User: The target is a bacterial dimethylallyltransferase.

Target sequence: MKLSKNTIKELSLVSSQIKRELTNIKIIKEIYDYIFKIDGKKTRALLSLLASSNKNSSKKSRINLATIIELLHTATLIHDDVVDDSYSRRGKKSVNYLWTNGHSVLMGDFIYSKAFKLMVNLDDNRILKELSSATNDIAKGELVQLDSFGQLKITESELKKINYLKTGRLFEAASKTGAILGACTMNEVKTFASIGKNIGIAFQIKDDLLDYECNNTKIGKPKLKDFKEGKITLPCFMHYRAMQVKNFLLSKLGKKYKKKMKKKYLNIFFQENLY

Starting minibinder: MSSKLSSSSRLYYNFIKQLLYYFLEDFDDQDEFEDLLSDFEEAFGDFSDDDIIDKFVPFIFFILTR

Computed backbone of the complex, before any changes:
């Protein structure tokens, strides 16, 4: 069975609400329509919907929360393209390429401010506190990452912290606020938050592994030297996580599943098996 | 799955299961999708609340990086 029909419908309602947040100013409408014309996966919004679907919570509040999270995420992406001098996003030209860096900075600010208006209208101080803390932490993570470029001494702990602040934090906030909205217990809220945090960290590791493989296809293998020199923030971290997943799955899964997975991770496992 | 799970653990299990459907929605092979889902249910069917994060996160990571 695939994702529930109700959850698919609710993601569609999030997309509709985003499009209804248009303004009647020509330049803003043009950039906003460009940003939201491609319907993304909305993984962070999905976490809030799933975490809030298990209890008596209003459908309107759940859609509003998911919309806020997607707007916050989109604003970070627009700003990141300026910071990184990126001219492409999701297979199309970025806002700072088609317009200017100034337009991207101001449009990201507009989308942030729109999200904050919706947060106030949601009228839940617990959710407002969590999402405002999350956006502050994301900004910290971006600044720390920018300051750390090229440092050979950066540790695995520091990389994990940057990855948490930059990416994991909004996933954590999405799951946490969803659980709060769903009237979960204090312990359940903590567990949903932790699940969301770790999914976000894993998602960032996947994206960085894909970038590493694209940029190093001729090499085809990560090395311990690359980690120690700070050239690669992710292949050594991916190696640790791949080994943990493999060991767990080998203990729990049937032989045919193990056979399918062996090909993908065999070289990483054997080369980096240096407990 | 099993009625052995606490009500909180069933909450987390259902949340994780829906995420797996989402992460696997682009799967070309329906039989491979069913096998992965069955392997997940077998692997995570006996979790306590304390173990779910330590065991689930590596599984999601493996799926995402396949």
């Amino acid at each position: 069975m695939k994702l529930s029909k109700n959850t698919i419908k609710e993601l569609s309602l999030v997309s509709s609400q985003i499009k209804r947040e248009l303004t009647n100013i020509k330049i803003i409408k043009e950039i906003y329509d460009y940003i939201f014309k491609i319907d993304g996966k909305k993984t962070r919004a999905l976490l809030s919907l799933l975490a809030s679907s298990n209890k008596n919570s209003s459908k309107k509040s759940r859609i509003n929360l998911a919309t806020i999270i997607e707007l916050l995420h989109t604003a970070t992406l627009i700003h990141d393209d300026v910071v990184d001098d990126s001219y492409s996003r999701r297979g199309k030209k970025s806002v700072n390429y088609l317009w200017t860096n100034g337009h991207s900075v101001l449009m990201g600010d507009f989308i942030y401010s729109k999200a904050f208006k919706l947060m106030v209208n949601l009228d839940d101080n617990r959710i407002l506190k969590e999402l405002s803390s999350a956006t502050n932490d994301i900004a910290k993570g971006e600044l720390v990452q920018l300051d750390s470029f090229g440092q050979l001494k950066i540790t695995e702990s520091e990389l994990k912290k940057i990855n948490y602040l930059k990416t994991g934090r909004l996933f954590e906030a999405a799951s946490k606020t969803g659980a709060i909205l769903g009237a979960c217990t204090m312990n359940e809220v903590k567990t949903f938050a932790s699940i969301g945090k770790n999914i976000g960290i894993a998602f960032q590791i996947k994206d960085d592994l894909l970038d590493y493989e694209c940029n190093n296809t001729k090499i085809g293998k990560p090395k311990l030297k690359d980690f120690k020199e700070g050239k690669i923030t992710l292949p050594c971290f991916m190696h640790y996580r791949a080994m943990q997943v493999k060991n767990f799955l080998l203990s729990k899964l049937g032989k045919k599943y193990k056979k399918k997975m062996k090909k993908k991770y065999l070289n990483i496992f054997f080369q980096e098996n240096l407990y | 799955m099993s009625s052995k799970l606490s009500s909180s653990s069933r909450l987390y299990y259902n949340f994780i299961k829906q995420l797996l459907y989402y992460f696997l929605e682009d799967f070309d092979d329906q039989d491979e999708f069913e096998d992965l889902l069955s392997d997940f249910e077998e692997a995570f069917g006996d979790f306590s609340d304390d173990d779910i994060i330590d065991k689930f996160v590596p599984f999601i990571f493996f799926i995402l990086t396949r």

All structures and binding outcomes here come from computation, not from experiment. What does I60V do in the binder?

Expert: I60V leaves predicted affinity about level. In helix 3, I60 has no lasting contact, whereas valine meets target I199. The binder repositions, however, and its Y12 and Y22 lose hydrogen bonds to target T191 and T43, perhaps offsetting that contact. The starting design remains the reference.

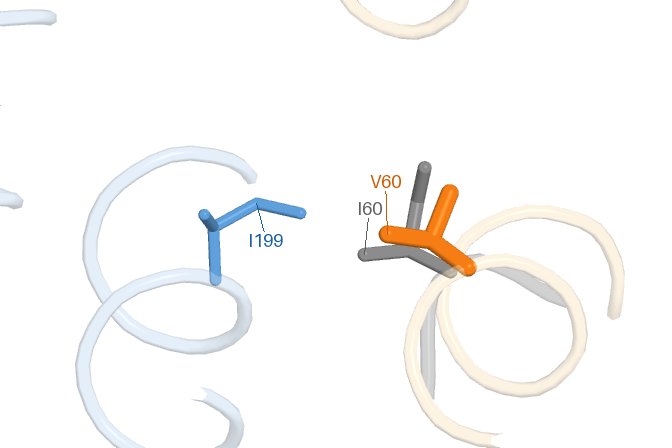
I60V beside target I199, with the old side chain gray, the new one orange and target residues blue. Throughout, dashed lines are the polar contacts of just the one model drawn; the discussion ignores those that don't recur across predictions.

User: What about K55E, in the same helix?

Expert: K55E is computed to be neutral. Neither lysine nor glutamate holds a target contact, which may be why reversing the charge matters little even though the binder moves. The swap is dropped.

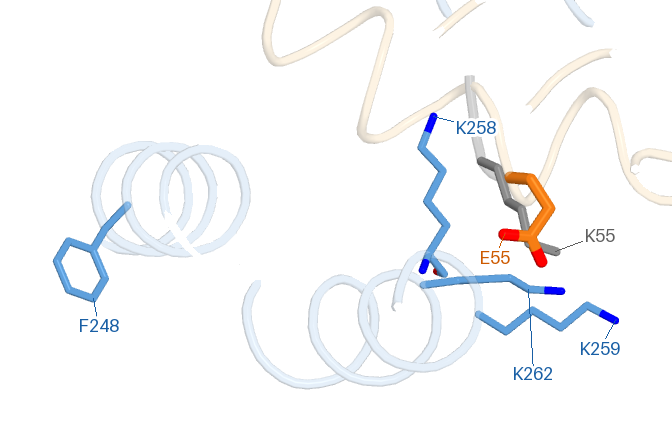
K55E with target F248, K258, K259 and K262.

User: And Q18E together with I53G?

Expert: This pair is predicted to stabilize the complex. In helix 1, E18 keeps glutamine's contact with target L50 and its hydrogen bond to the S4 backbone, but loses L3. In helix 3, I53 lies against target T191 and S194, whereas G53 hydrogen-bonds through its backbone to N198. Binder D54 also bonds to N198, and binder E42 forms a salt bridge with target K258. Removing bulk may let helix 3 settle closer, though this mutant cannot separate the swaps. It becomes the reference.

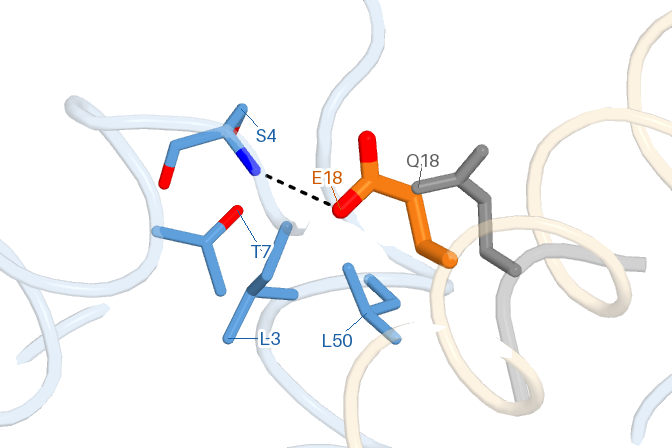
Q18E with target L3, S4, T7 and L50.

User: What happens with E18Q and G53V?

Expert: Predicted affinity hardly moves. Q18 regains target L3, while V53 trades the backbone hydrogen bond for contact with target S194, I195 and N198. The new packing may compensate for lost polar contacts, so glycine does not seem essential. The reference stands.

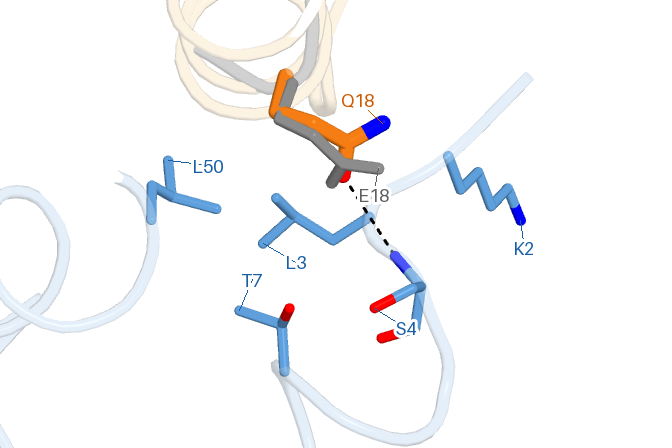
E18Q with target K2, L3, S4, T7 and L50.

User: And E18Q alone?

Expert: It is also computed to be neutral. Glutamine again adds target L3 and retains L50 and the bond to S4, with some movement of the binder. Since either residue serves, the earlier gain probably owes more to replacing I53. E18 stays.

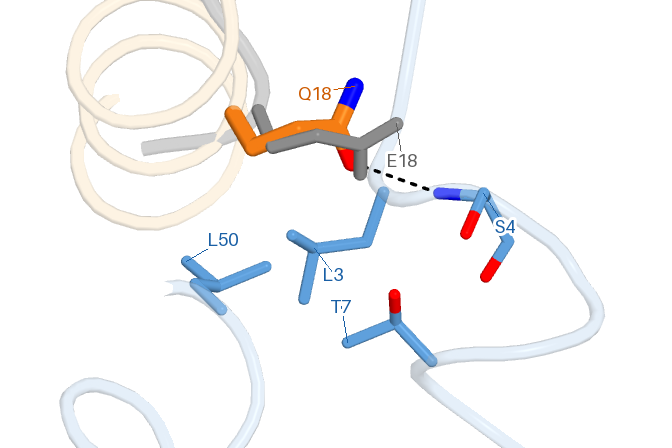
E18Q with target L3, S4, T7 and L50.

User: How does I52V fare?

Expert: I52V brings a predicted gain. In helix 3, isoleucine only grazes target I195, while valine rests against both I195 and T191. Binder F56 also picks up target N198. The shorter side chain plausibly fits this target helix more snugly, and V52 joins the reference.

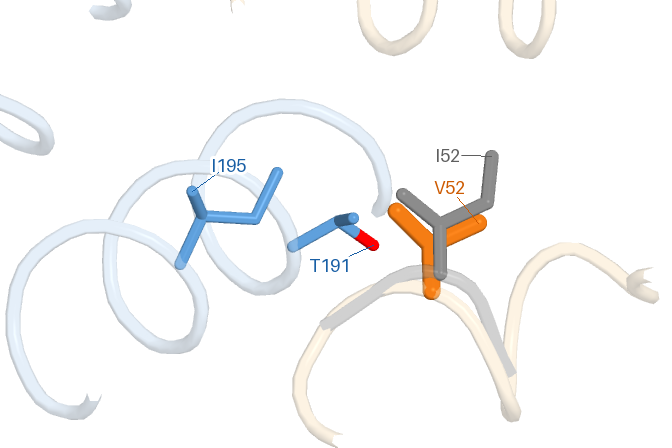
I52V with target T191 and I195.

User: What do F23L and F56I do together?

Expert: Predicted affinity rises. In helix 1, F23 contacts target T43 and F203, whereas leucine just brushes K41 and F203. In helix 3, F56 spans target I195, N198 and I199, while isoleucine keeps only I199. Meanwhile binder L19 reaches I199 and binder I60 reaches A202. Smaller hydrophobic residues may give their neighbors room to pack, but neither swap can take the credit alone. Both are carried forward.

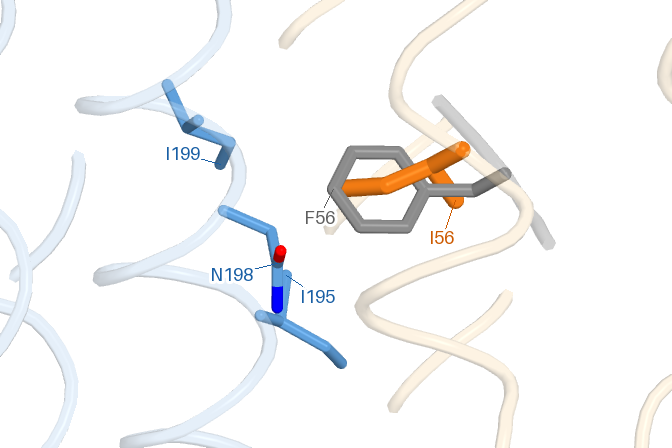
F56I with target I195, N198 and I199.

User: What about E32A, in helix 2?

Expert: E32A makes no appreciable predicted difference. Neither side chain engages the target consistently, so there seems little to gain or lose. The reference keeps E32.

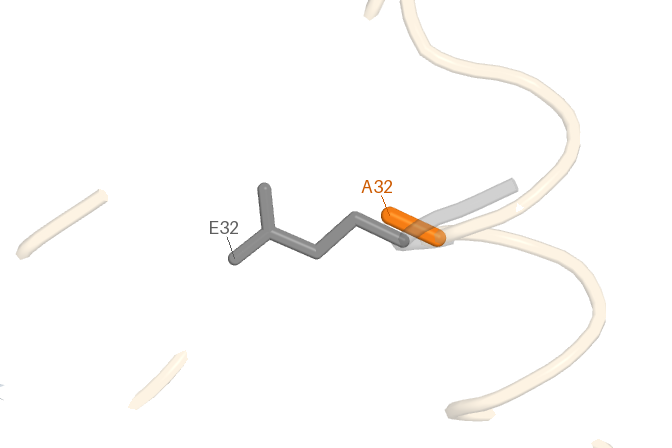
E32A, with no target residue near enough to be drawn.

User: And Y22R with F59M?

Expert: These are predicted to destabilize the complex greatly. Binder Y22, in helix 1, nestles among target L3, L11, K41 and L46 and hydrogen-bonds to the K41 backbone. Arginine adds a bond to the G40 backbone but loses target L11, and its charge may suit this largely hydrophobic site poorly. In helix 3, methionine gives up F59's contact with target Y257. The binder shifts, and its I56 and I60 lose their partners. Either swap could be responsible, and neither is kept.

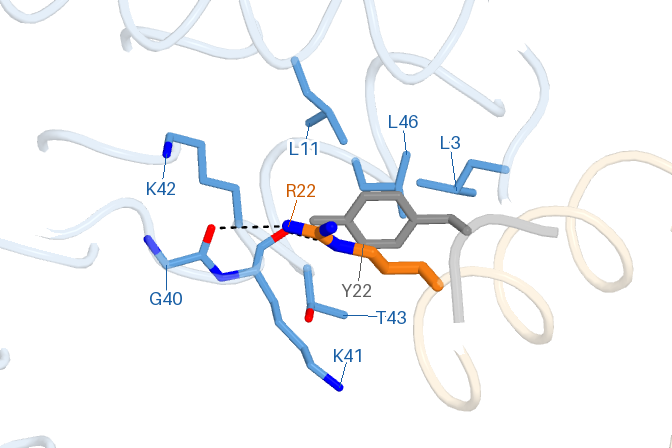
Y22R with target L3, L11, G40, K41 and L46.

User: What comes of L11Y plus F47I?

Expert: The result is a large predicted loss. Binder L11, in helix 1, touches target F192, and tyrosine adds N54. Binder position 47, in a loop, goes from no regular contact to grazing target T191. The binder moves, and its I16, I56 and I60 come away from target I195, I199 and A202. Tyrosine's bulk may disturb that packing, though F47I could too. The reference is unchanged.

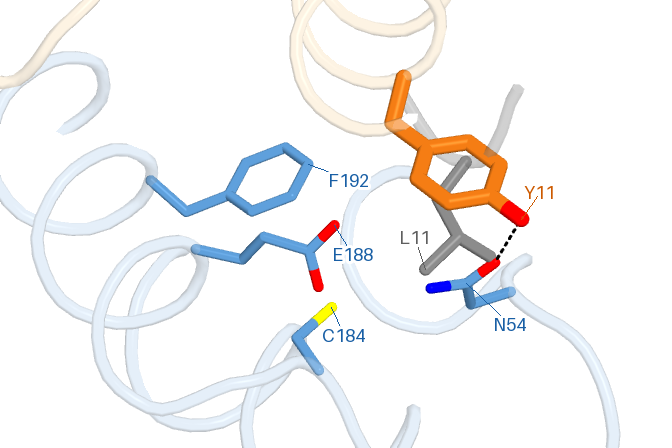
L11Y with target N54, C184, E188 and F192.

User: How about L11K with A43N?

Expert: That mutant is computed to be unfavorable. Lysine keeps target F192 and adds a salt bridge to E188, while binder position 43, in helix 2, stays out of contact. The binder again shifts. Leucine may suit the aromatic F192 better than a charged residue does, but A43N could also cost something, so the contacts leave the cause open. Both are discarded.

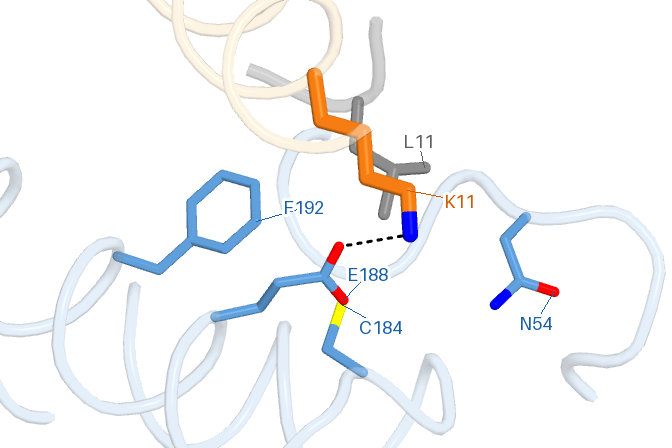
L11K with target N54, C184, E188 and F192.

User: What does E18L do?

Expert: Predicted affinity falls. Both side chains contact target L50, and binder F59 and F61 even gain partners, so the contacts do not explain it. Glutamate and glutamine can both bond to the target's S4 backbone in earlier models, hinting that a polar tip suits this spot. E18 is retained.

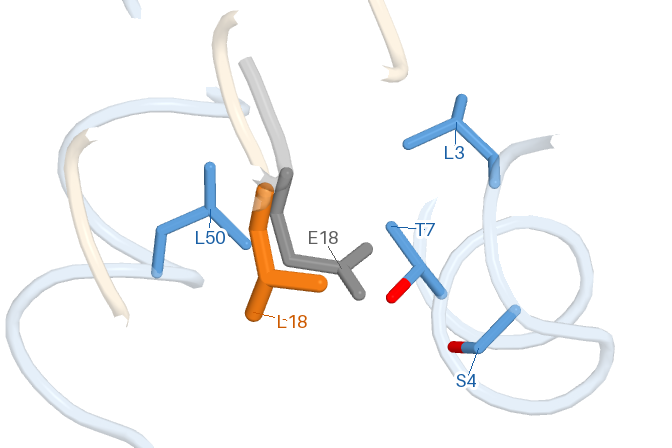
E18L with target L3, S4, T7 and L50.

User: And L36F, in helix 2?

Expert: L36F is computed to be favorable. Leucine makes no sustained contact, but phenylalanine reaches target Y257. Binder P58, F59 and F61 also gain target F248, L253 and V245, respectively. The ring likely bridges a gap to the tyrosine and helps seat helix 3. This mutant becomes the reference.

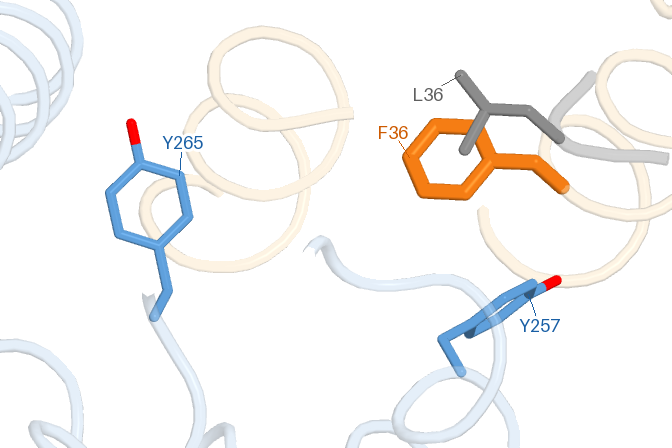
L36F with target Y257 and Y265.

User: What about F33W, in that same helix?

Expert: F33W gives a predicted loss. Phenylalanine lightly touches target M1, and tryptophan has no persistent partner. Despite new contacts elsewhere, binder V57 and I60 both lose target A202, suggesting that the larger ring disturbs how the helices sit. F33 stays.

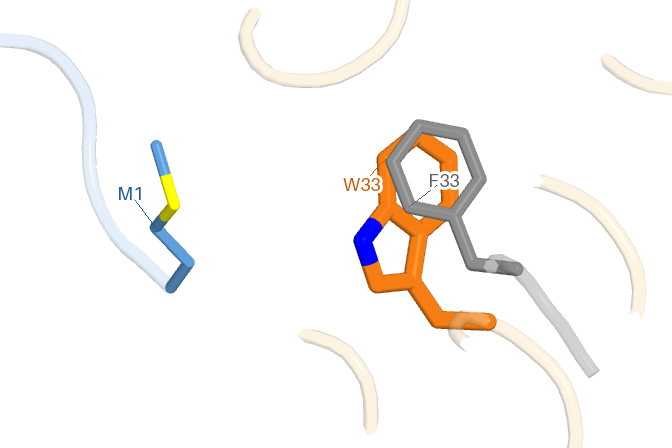
F33W with target M1.

User: Which design is best overall, and what does this target want?

Expert: The best is the reference carrying Q18E, F23L, L36F, I52V, I53G and F56I. It shows a large predicted gain over the start, with a confidently modelled interface.

Final sequence: MSSKLSSSSRLYYNFIKELLYYLLEDFDDQDEFEDFLSDFEEAFGDFSDDDVGDKIVPFIFFILTR

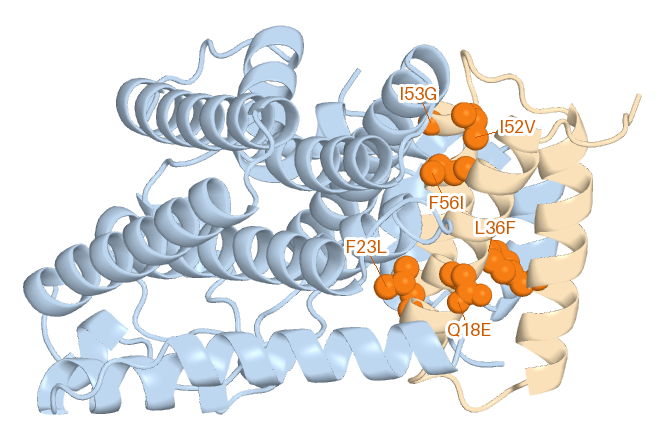
The final complex, with the target pale blue, the binder pale orange and side chains that differ from the start as orange spheres.

The predictions favor a broad hydrophobic interface carried mainly by helices 1 and 3. In helix 1, binder L11, Y12, F15 and L19 together cover target L47, L50, F192, I195 and I199. Binder Y22 combines aromatic packing with a hydrogen bond to the target's K41 backbone, and position 18 does best with glutamate or glutamine.

Along target I195 to A202, the predictions favor compact residues on the binder: valine at 52, glycine or valine at 53, and isoleucine at 56, the last tested only alongside leucine at 23. Aromatic rings suit the region beyond, where binder F36 and F62 meet target Y257, F59 meets L253, and F61 meets I205, L209 and V245.

The predictions argue against leucine at binder position 18 and tryptophan at 33. Less certainly, since they come in pairs, they disfavor Y22R with F59M, L11Y with F47I, and L11K with A43N. An added salt bridge or hydrogen bond does not guarantee a predicted gain, and the largest predicted losses coincide with helix 3 losing its hold on target I199 and A202.